The nanobody covers a patch of elongation factor P made mostly of β-strands and neighboring loops, where hydrophobic and aromatic side chains lie among acidic ones.

Target sequence: MKISAFDIRPGNILEYEKGLWRVLKTDFVKPGKGGAFVQVEMKNIETGTKSNTRFRSGEAMEKAVVEPRTMQYLYADATGYVFMDNENFEQLILSEDLLEGQTGYLLPNTEIQVNLHNERPIGVELPPVVILEVREAEPSIKGQTATGSYKSAQMETGITVMVPQFVNAGEKIRVNTVDGSYIDRA

Starting nanobody: ELQLVESGGGLVQAGGSLTVSCAASGRTLSSFSVGWSRQAPGKERELVAGISTRGTTTYADSVKGRFTISRDNAKNTLYLQMNSLKPEDTAMYYCAAGVAERGPNYIRVRYAYWGQGTQVTVSG

This is the structural model for those sequences.
Amino acid sequence: MKISAFDIRPGNILEYEKGLWRVLKTDFVKPGKGGAFVQVEMKNIETGTKSNTRFRSGEAMEKAVVEPRTMQYLYADATGYVFMDNENFEQLILSEDLLEGQTGYLLPNTEIQVNLHNERPIGVELPPVVILEVREAEPSIKGQTATGSYKSAQMETGITVMVPQFVNAGEKIRVNTVDGSYIDRA
Amino acid sequence: ELQLVESGGGLVQAGGSLTVSCAASGRTLSSFSVGWSRQAPGKERELVAGISTRGTTTYADSVKGRFTISRDNAKNTLYLQMNSLKPEDTAMYYCAAGVAERGPNYIRVRYAYWGQGTQVTVSG
């Protein structure tokens, strides 16, 4: 799909120089003389390479059409993270590199949106909140002020979440999948 | 032209065991990722177990610890050993085979070959 460079937004996928790039940041610049341009920080989906590239604001850009597909996350092993389409049983085994930063929020047998471009997986979209069980937590400290009220806890998926002192192993908590923060008890 | 024929289904009491088999012809199973799916009446087909060309096995949570998938390449046959059977396991069981396609940061498996199924009925 053609768009103007002025319309580029974070999260867009661009087809550029024979690659797919996820836009991370944009900055519009209007100098005193010359044409306006957009500074775009973006990451190559296949290689992980970051680029900071400028485009004239009216330049035609190719925005990739992203096709969402709901798939069931099954498990991870040495080959990667296994997702399955429950209608046709197609499996996509995604590498950790493709899922960097998101793997700690994947629970077996849950539905996850897998994003595709021309049938190629380009990432997943997590729900904004996930419920995780606490595997172990630091001992509670009684009498702590608000400044020291949070403690470390390891979740069932292996990630660490800072939690209030009252949270103990075996409890389920709601976690923000964007920043990894504790929301409340589930 | 891979062809798959299941056998070994039948009636079993809850808590019992059963092995179903899938005989392949036309092509060798070792070239395929293979698996077992099942479909209960009124329900959608679900994958229960798979084994890749490299021998990596997978199981649905509903059968993990109770079912074992295996492959005998010399006999060109896929097996599913089902233990501790429950009435919920009652279904038509289908053998499936697919080819893995490798991308730069993913693998895709499409199950293109299917048998006609063998019925497993668990009473209790």

All structures and changes in binding here come from computation, not measurement. Numbering is sequential along each chain and follows no antibody scheme. Each mutant is made from, and compared with, the baseline, meaning the best design so far.

## Mutant 1

N105→I and R108→Y, both in the binder's CDR3, are expected to reduce affinity sharply. In the baseline, N105 hydrogen-bonds to the backbone of target I45, while R108 forms a salt bridge with target E90 and rests against L92. The mutant cannot be placed reliably, so the loss of these polar interactions is only a possible cause.

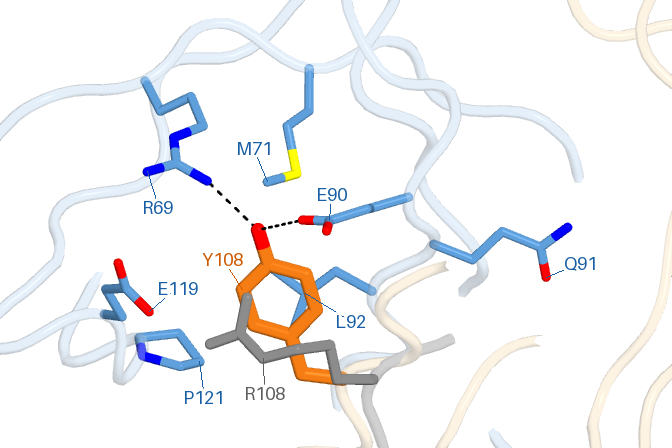
R108→Y near target R69, E90, L92 and E119, with the old side chain gray, the new one orange and target residues blue. Dashes in these pictures mark polar contacts in a single prediction; the description keeps to bonds found in a majority of the models.

## Mutant 2

The CDR3 edits Y106→R and I107→V are strongly disfavored by the calculation. Baseline Y106 lies against target P121, and I107 against target I93. Adding charge and trimming hydrophobic bulk may suit these nonpolar partners poorly, though no dependable structure emerges to confirm it.

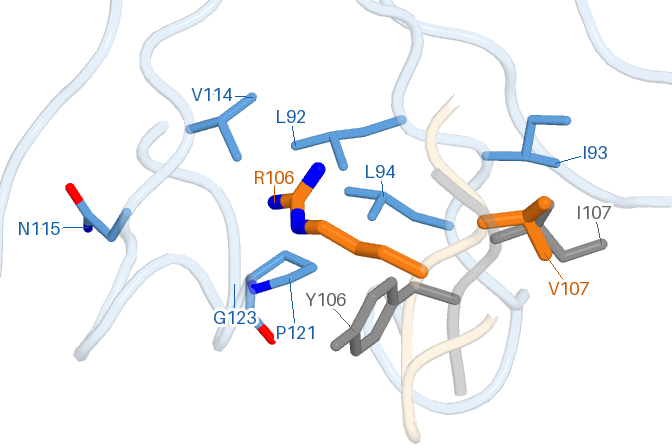
Y106→R and I107→V laid onto the baseline pose, near target L92, I93 and P121.

## Mutant 3

With T58→R in CDR2 and I107→L in CDR3, affinity is expected to fall. Binder residue 58 trades contact with target Y75 for contact with M84 and a hydrogen bond to target N109. Binder L107 keeps both the packing and the backbone hydrogen bond with target I93. Leaving Y75 or reshaping residue 107 could be costly, but the contacts do not settle which.

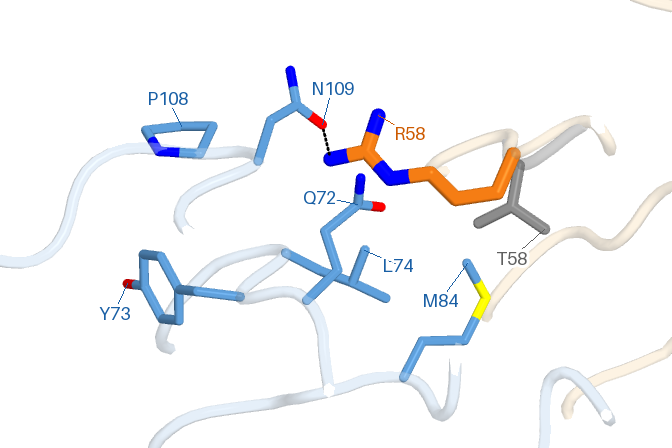
T58→R near target L74, M84 and N109, with the old binder laid onto the new pose.

## Mutant 4

Pairing Y106→R with R108→S in CDR3 is expected to reduce affinity greatly. The edits remove the ring that meets target P121 and the charge that pairs with target E90. No reliable arrangement is predicted, which suggests that an arginine at 106 cannot make up for them.

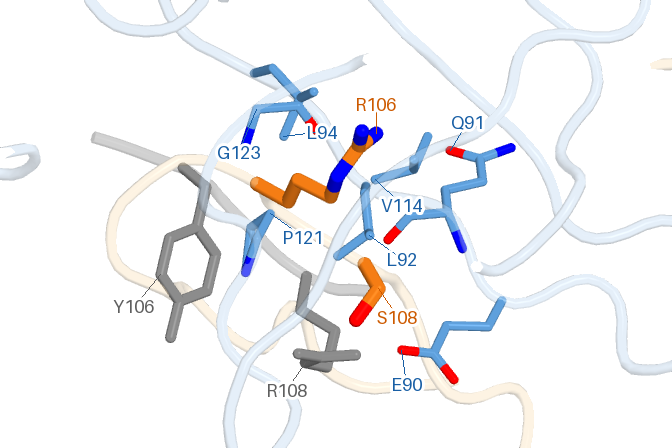
Y106→R and R108→S laid onto the baseline pose, beside target E90, L92 and P121.

## Mutant 5

I107→T and V109→T, in CDR3, are disfavored by the calculation. The original residues pair backbone to backbone with target I93 and Q91, like an added β-strand. Threonine keeps their branched shape but is more polar, which may suit this surface less well. The mutant's own contacts are uncertain.

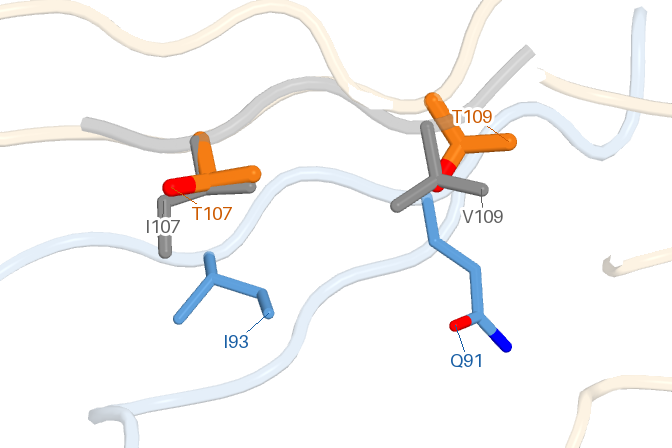
I107→T and V109→T opposite target Q91 and I93.

## Mutant 6

T58→S in CDR2 and N105→L in CDR3 are together expected to reduce affinity. Binder S58 still touches target Y75. L105 keeps its backbone bonding to target S95 and its contact with L98, and it reaches E46 but loses the hydrogen bond to I45. Binder R108 also stops packing against target E90, so the cost may be spread over several positions.

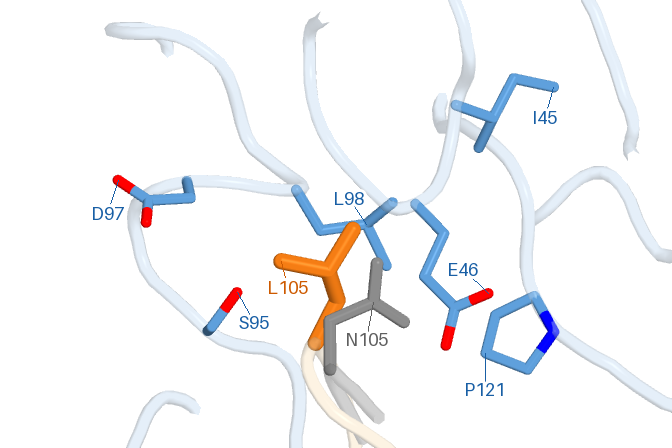
N105→L among target I45, E46, S95 and L98.

## Mutant 7

R110→S and Y111→R, late in CDR3, are heavily disfavored by the calculation. Baseline R110 forms salt bridges with target E90 and E119, and Y111 leans on target F89. The mutant's placement is unresolved, but losing charge pairing and aromatic packing together is a plausible explanation.

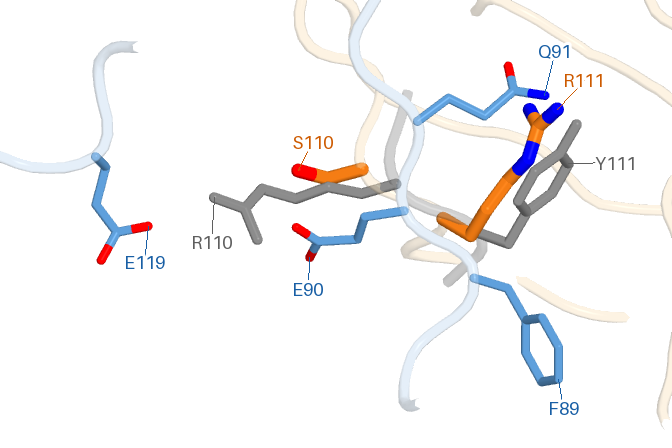
R110→S and Y111→R near target F89, E90 and E119.

## Mutant 8

For the CDR3 pair R108→H and V109→N, a large drop in affinity is expected. Histidine is shorter than arginine and mostly neutral, making it an unlikely substitute in the salt bridge to target E90. Asparagine favors strand geometry less than valine and may disturb the pairing with target Q91. Both ideas remain inferences without a trustworthy structure.

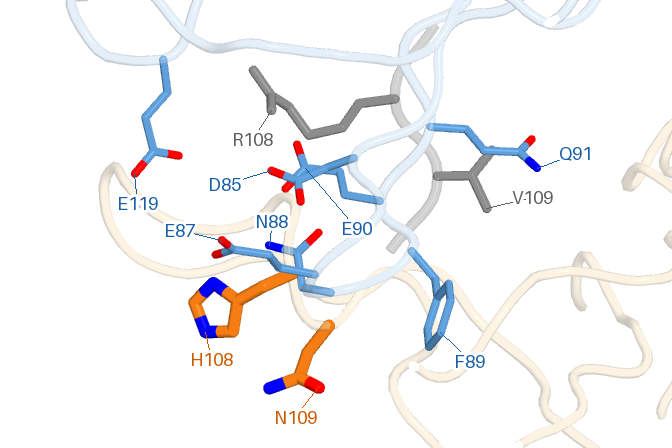
R108→H and V109→N laid onto the baseline pose, near target F89, E90 and Q91.

## Mutant 9

R54→D in CDR2 with N105→G in CDR3 leaves predicted affinity about the same. Binder residue 54 only grazes the target, at T79 before and Y75 after. G105 loses the contacts with target I45 and L98 but keeps the backbone bonding to S95, and binder P104 gains contact with target R120. The asparagine side chain seems dispensable here, unless other changes offset its loss. The starting design remains the baseline.

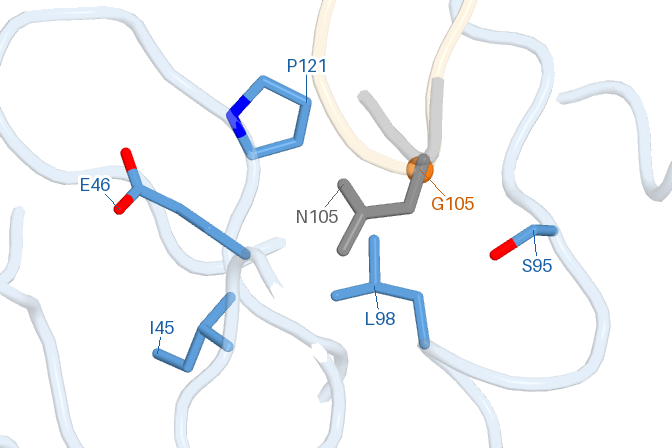
N105→G beside target I45, E46, S95 and L98.

## Mutant 10

I107→T combined with Y111→A in CDR3 is disfavored by the calculation. Binder T107 retains its packing and backbone bond with target I93, whereas A111 no longer reaches target F89, and the binder shifts position. The missing ring is a likely contributor, although threonine's polarity may also count.

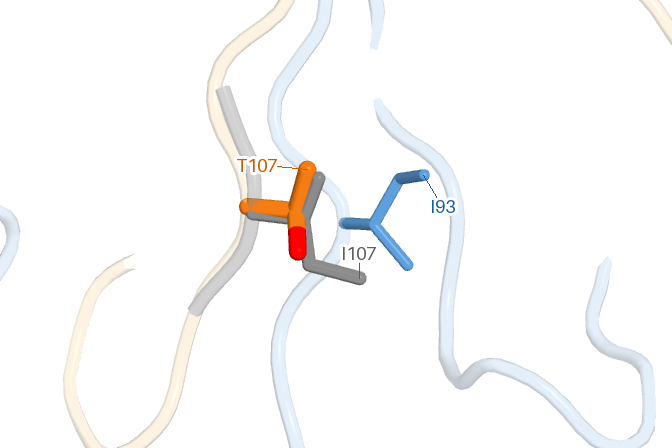
I107→T against target I93.

## Mutant 11

S33→Y and V34→M, both in CDR1, are expected to enhance affinity greatly. Neither original residue touches the target consistently. Y33 now reaches target I93, and binder R54 settles against target T79, while M34 makes no lasting contact. The gain could come from added packing, from methionine reshaping the loop's support, or from both. The two edits pass into the new baseline.

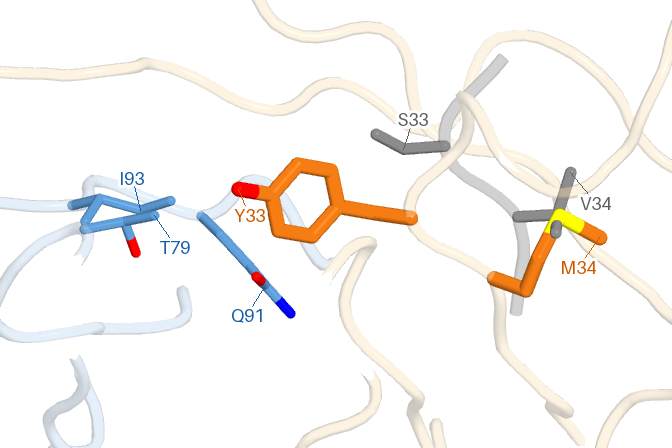
S33→Y and V34→M with target T79, Q91 and I93.

## Mutant 12

T56→I in CDR2 plus I107→T in CDR3 is strongly disfavored by the calculation. Baseline T56 packs against target Y75 and hydrogen-bonds to D77, whereas isoleucine has no hydroxyl and merely brushes D77 and T79. T107 keeps its contacts with target I93, but binder Y33 loses I93 and binder R54 loses T79. The pattern suggests loosening across CDR1 and CDR2, with neither edit's share isolated.

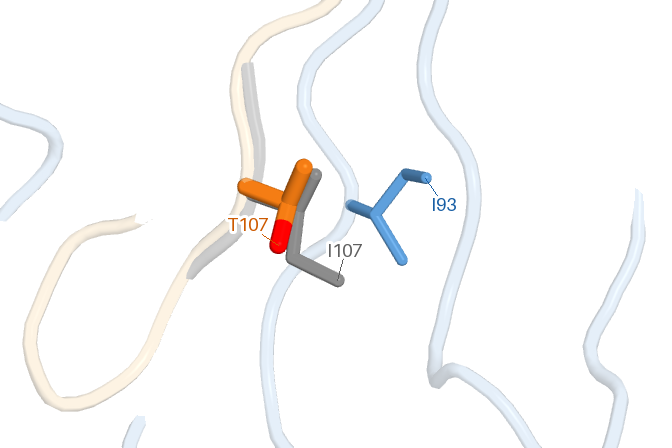
I107→T next to target I93.

## Mutant 13

Y33→D in CDR1 plus T58→F in CDR2 is favored by the calculation. D33 gives up the contact with target I93, while F58 spreads across target L74, Y75 and M84, where threonine meets only Y75. Binder Y106 also gains contact with target R120, and binder Y111 hydrogen-bonds to target Q91. Broader hydrophobic coverage may outweigh the lost tyrosine contact, though neither edit is tested alone. Both join M34 in the baseline.

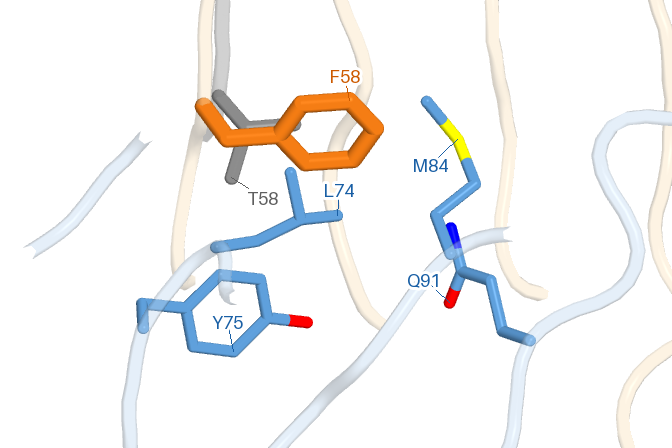
T58→F beside target L74, Y75, M84 and Q91.

## Mutant 14

The CDR3 edits N105→D and Y111→F are expected to reduce affinity substantially. D105 loses the hydrogen bond to target I45 and brings negative charge near E46. F111 stays on target F89 but lacks the hydroxyl to bond with Q91. Binder V109 gains packing against Q91, yet binder R45, R54 and F58 part from target F89, T79 and Y75, respectively. Charge repulsion and these scattered losses may both contribute.

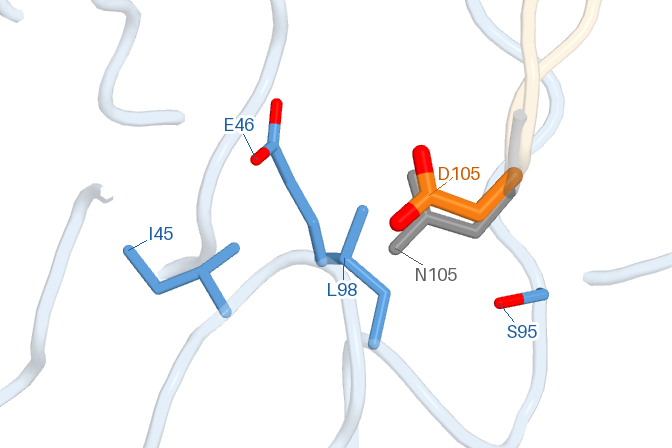
N105→D near target I45, E46, S95 and L98.

## Mutant 15

N105→T with V109→N, again in CDR3, is markedly disfavored by the calculation. The baseline residues bond through their backbones to target S95 and Q91. Different side chains could in principle keep those bonds, so altered backbone preferences may be responsible, but the predicted complex is too uncertain to tell.

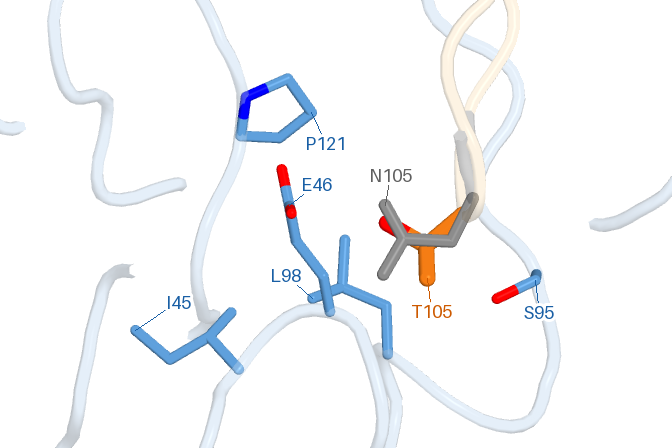
N105→T near target I45, S95, L98 and P121.

## The resulting design

Mutant 13 is the best overall. It differs from the start by S33→D, V34→M and T58→F, with much higher expected affinity and a confidently predicted interface.

Final nanobody: ELQLVESGGGLVQAGGSLTVSCAASGRTLSSFDMGWSRQAPGKERELVAGISTRGTTFYADSVKGRFTISRDNAKNTLYLQMNSLKPEDTAMYYCAAGVAERGPNYIRVRYAYWGQGTQVTVSG

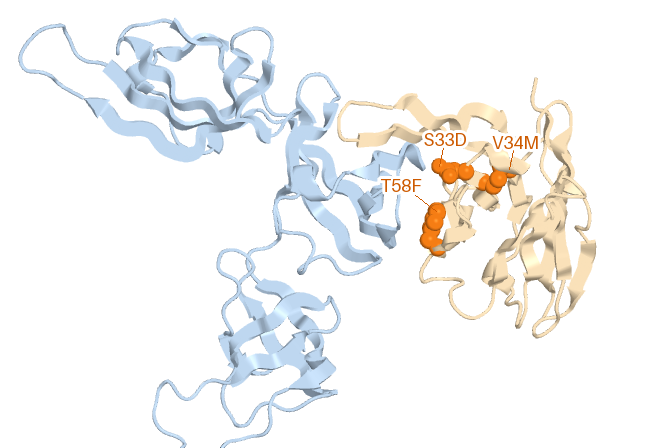
The final complex, with the target pale blue, the binder pale orange and side chains that differ from the start as orange spheres.

## What this target wants

The predictions favor a CDR3 whose backbone pairs with target Q91, I93 and S95, with branched hydrophobic residues at binder 107 and 109. Around this strand, they favor arginines at binder 108 and 110 facing target E90, and tyrosines at 106 and 111 facing target P121 and F89. The binder's framework adds R45, L47 and W114 around that same F89.

In CDR2, the favored combination is a small hydrogen-bonding residue at 56 for target D77 and an aromatic ring at 58 over target L74, Y75 and M84. Methionine at binder 34 is present in both improved designs, though its role is unresolved, and direct contact from residue 33 appears optional when F58 is present.

Because the edits come in pairs, advice on any single position is tentative. The predictions generally disfavor polar replacements at binder 107 and 109, removal of the CDR3 interface arginines or tyrosines, and negative charge at binder 105, where glycine appears tolerated.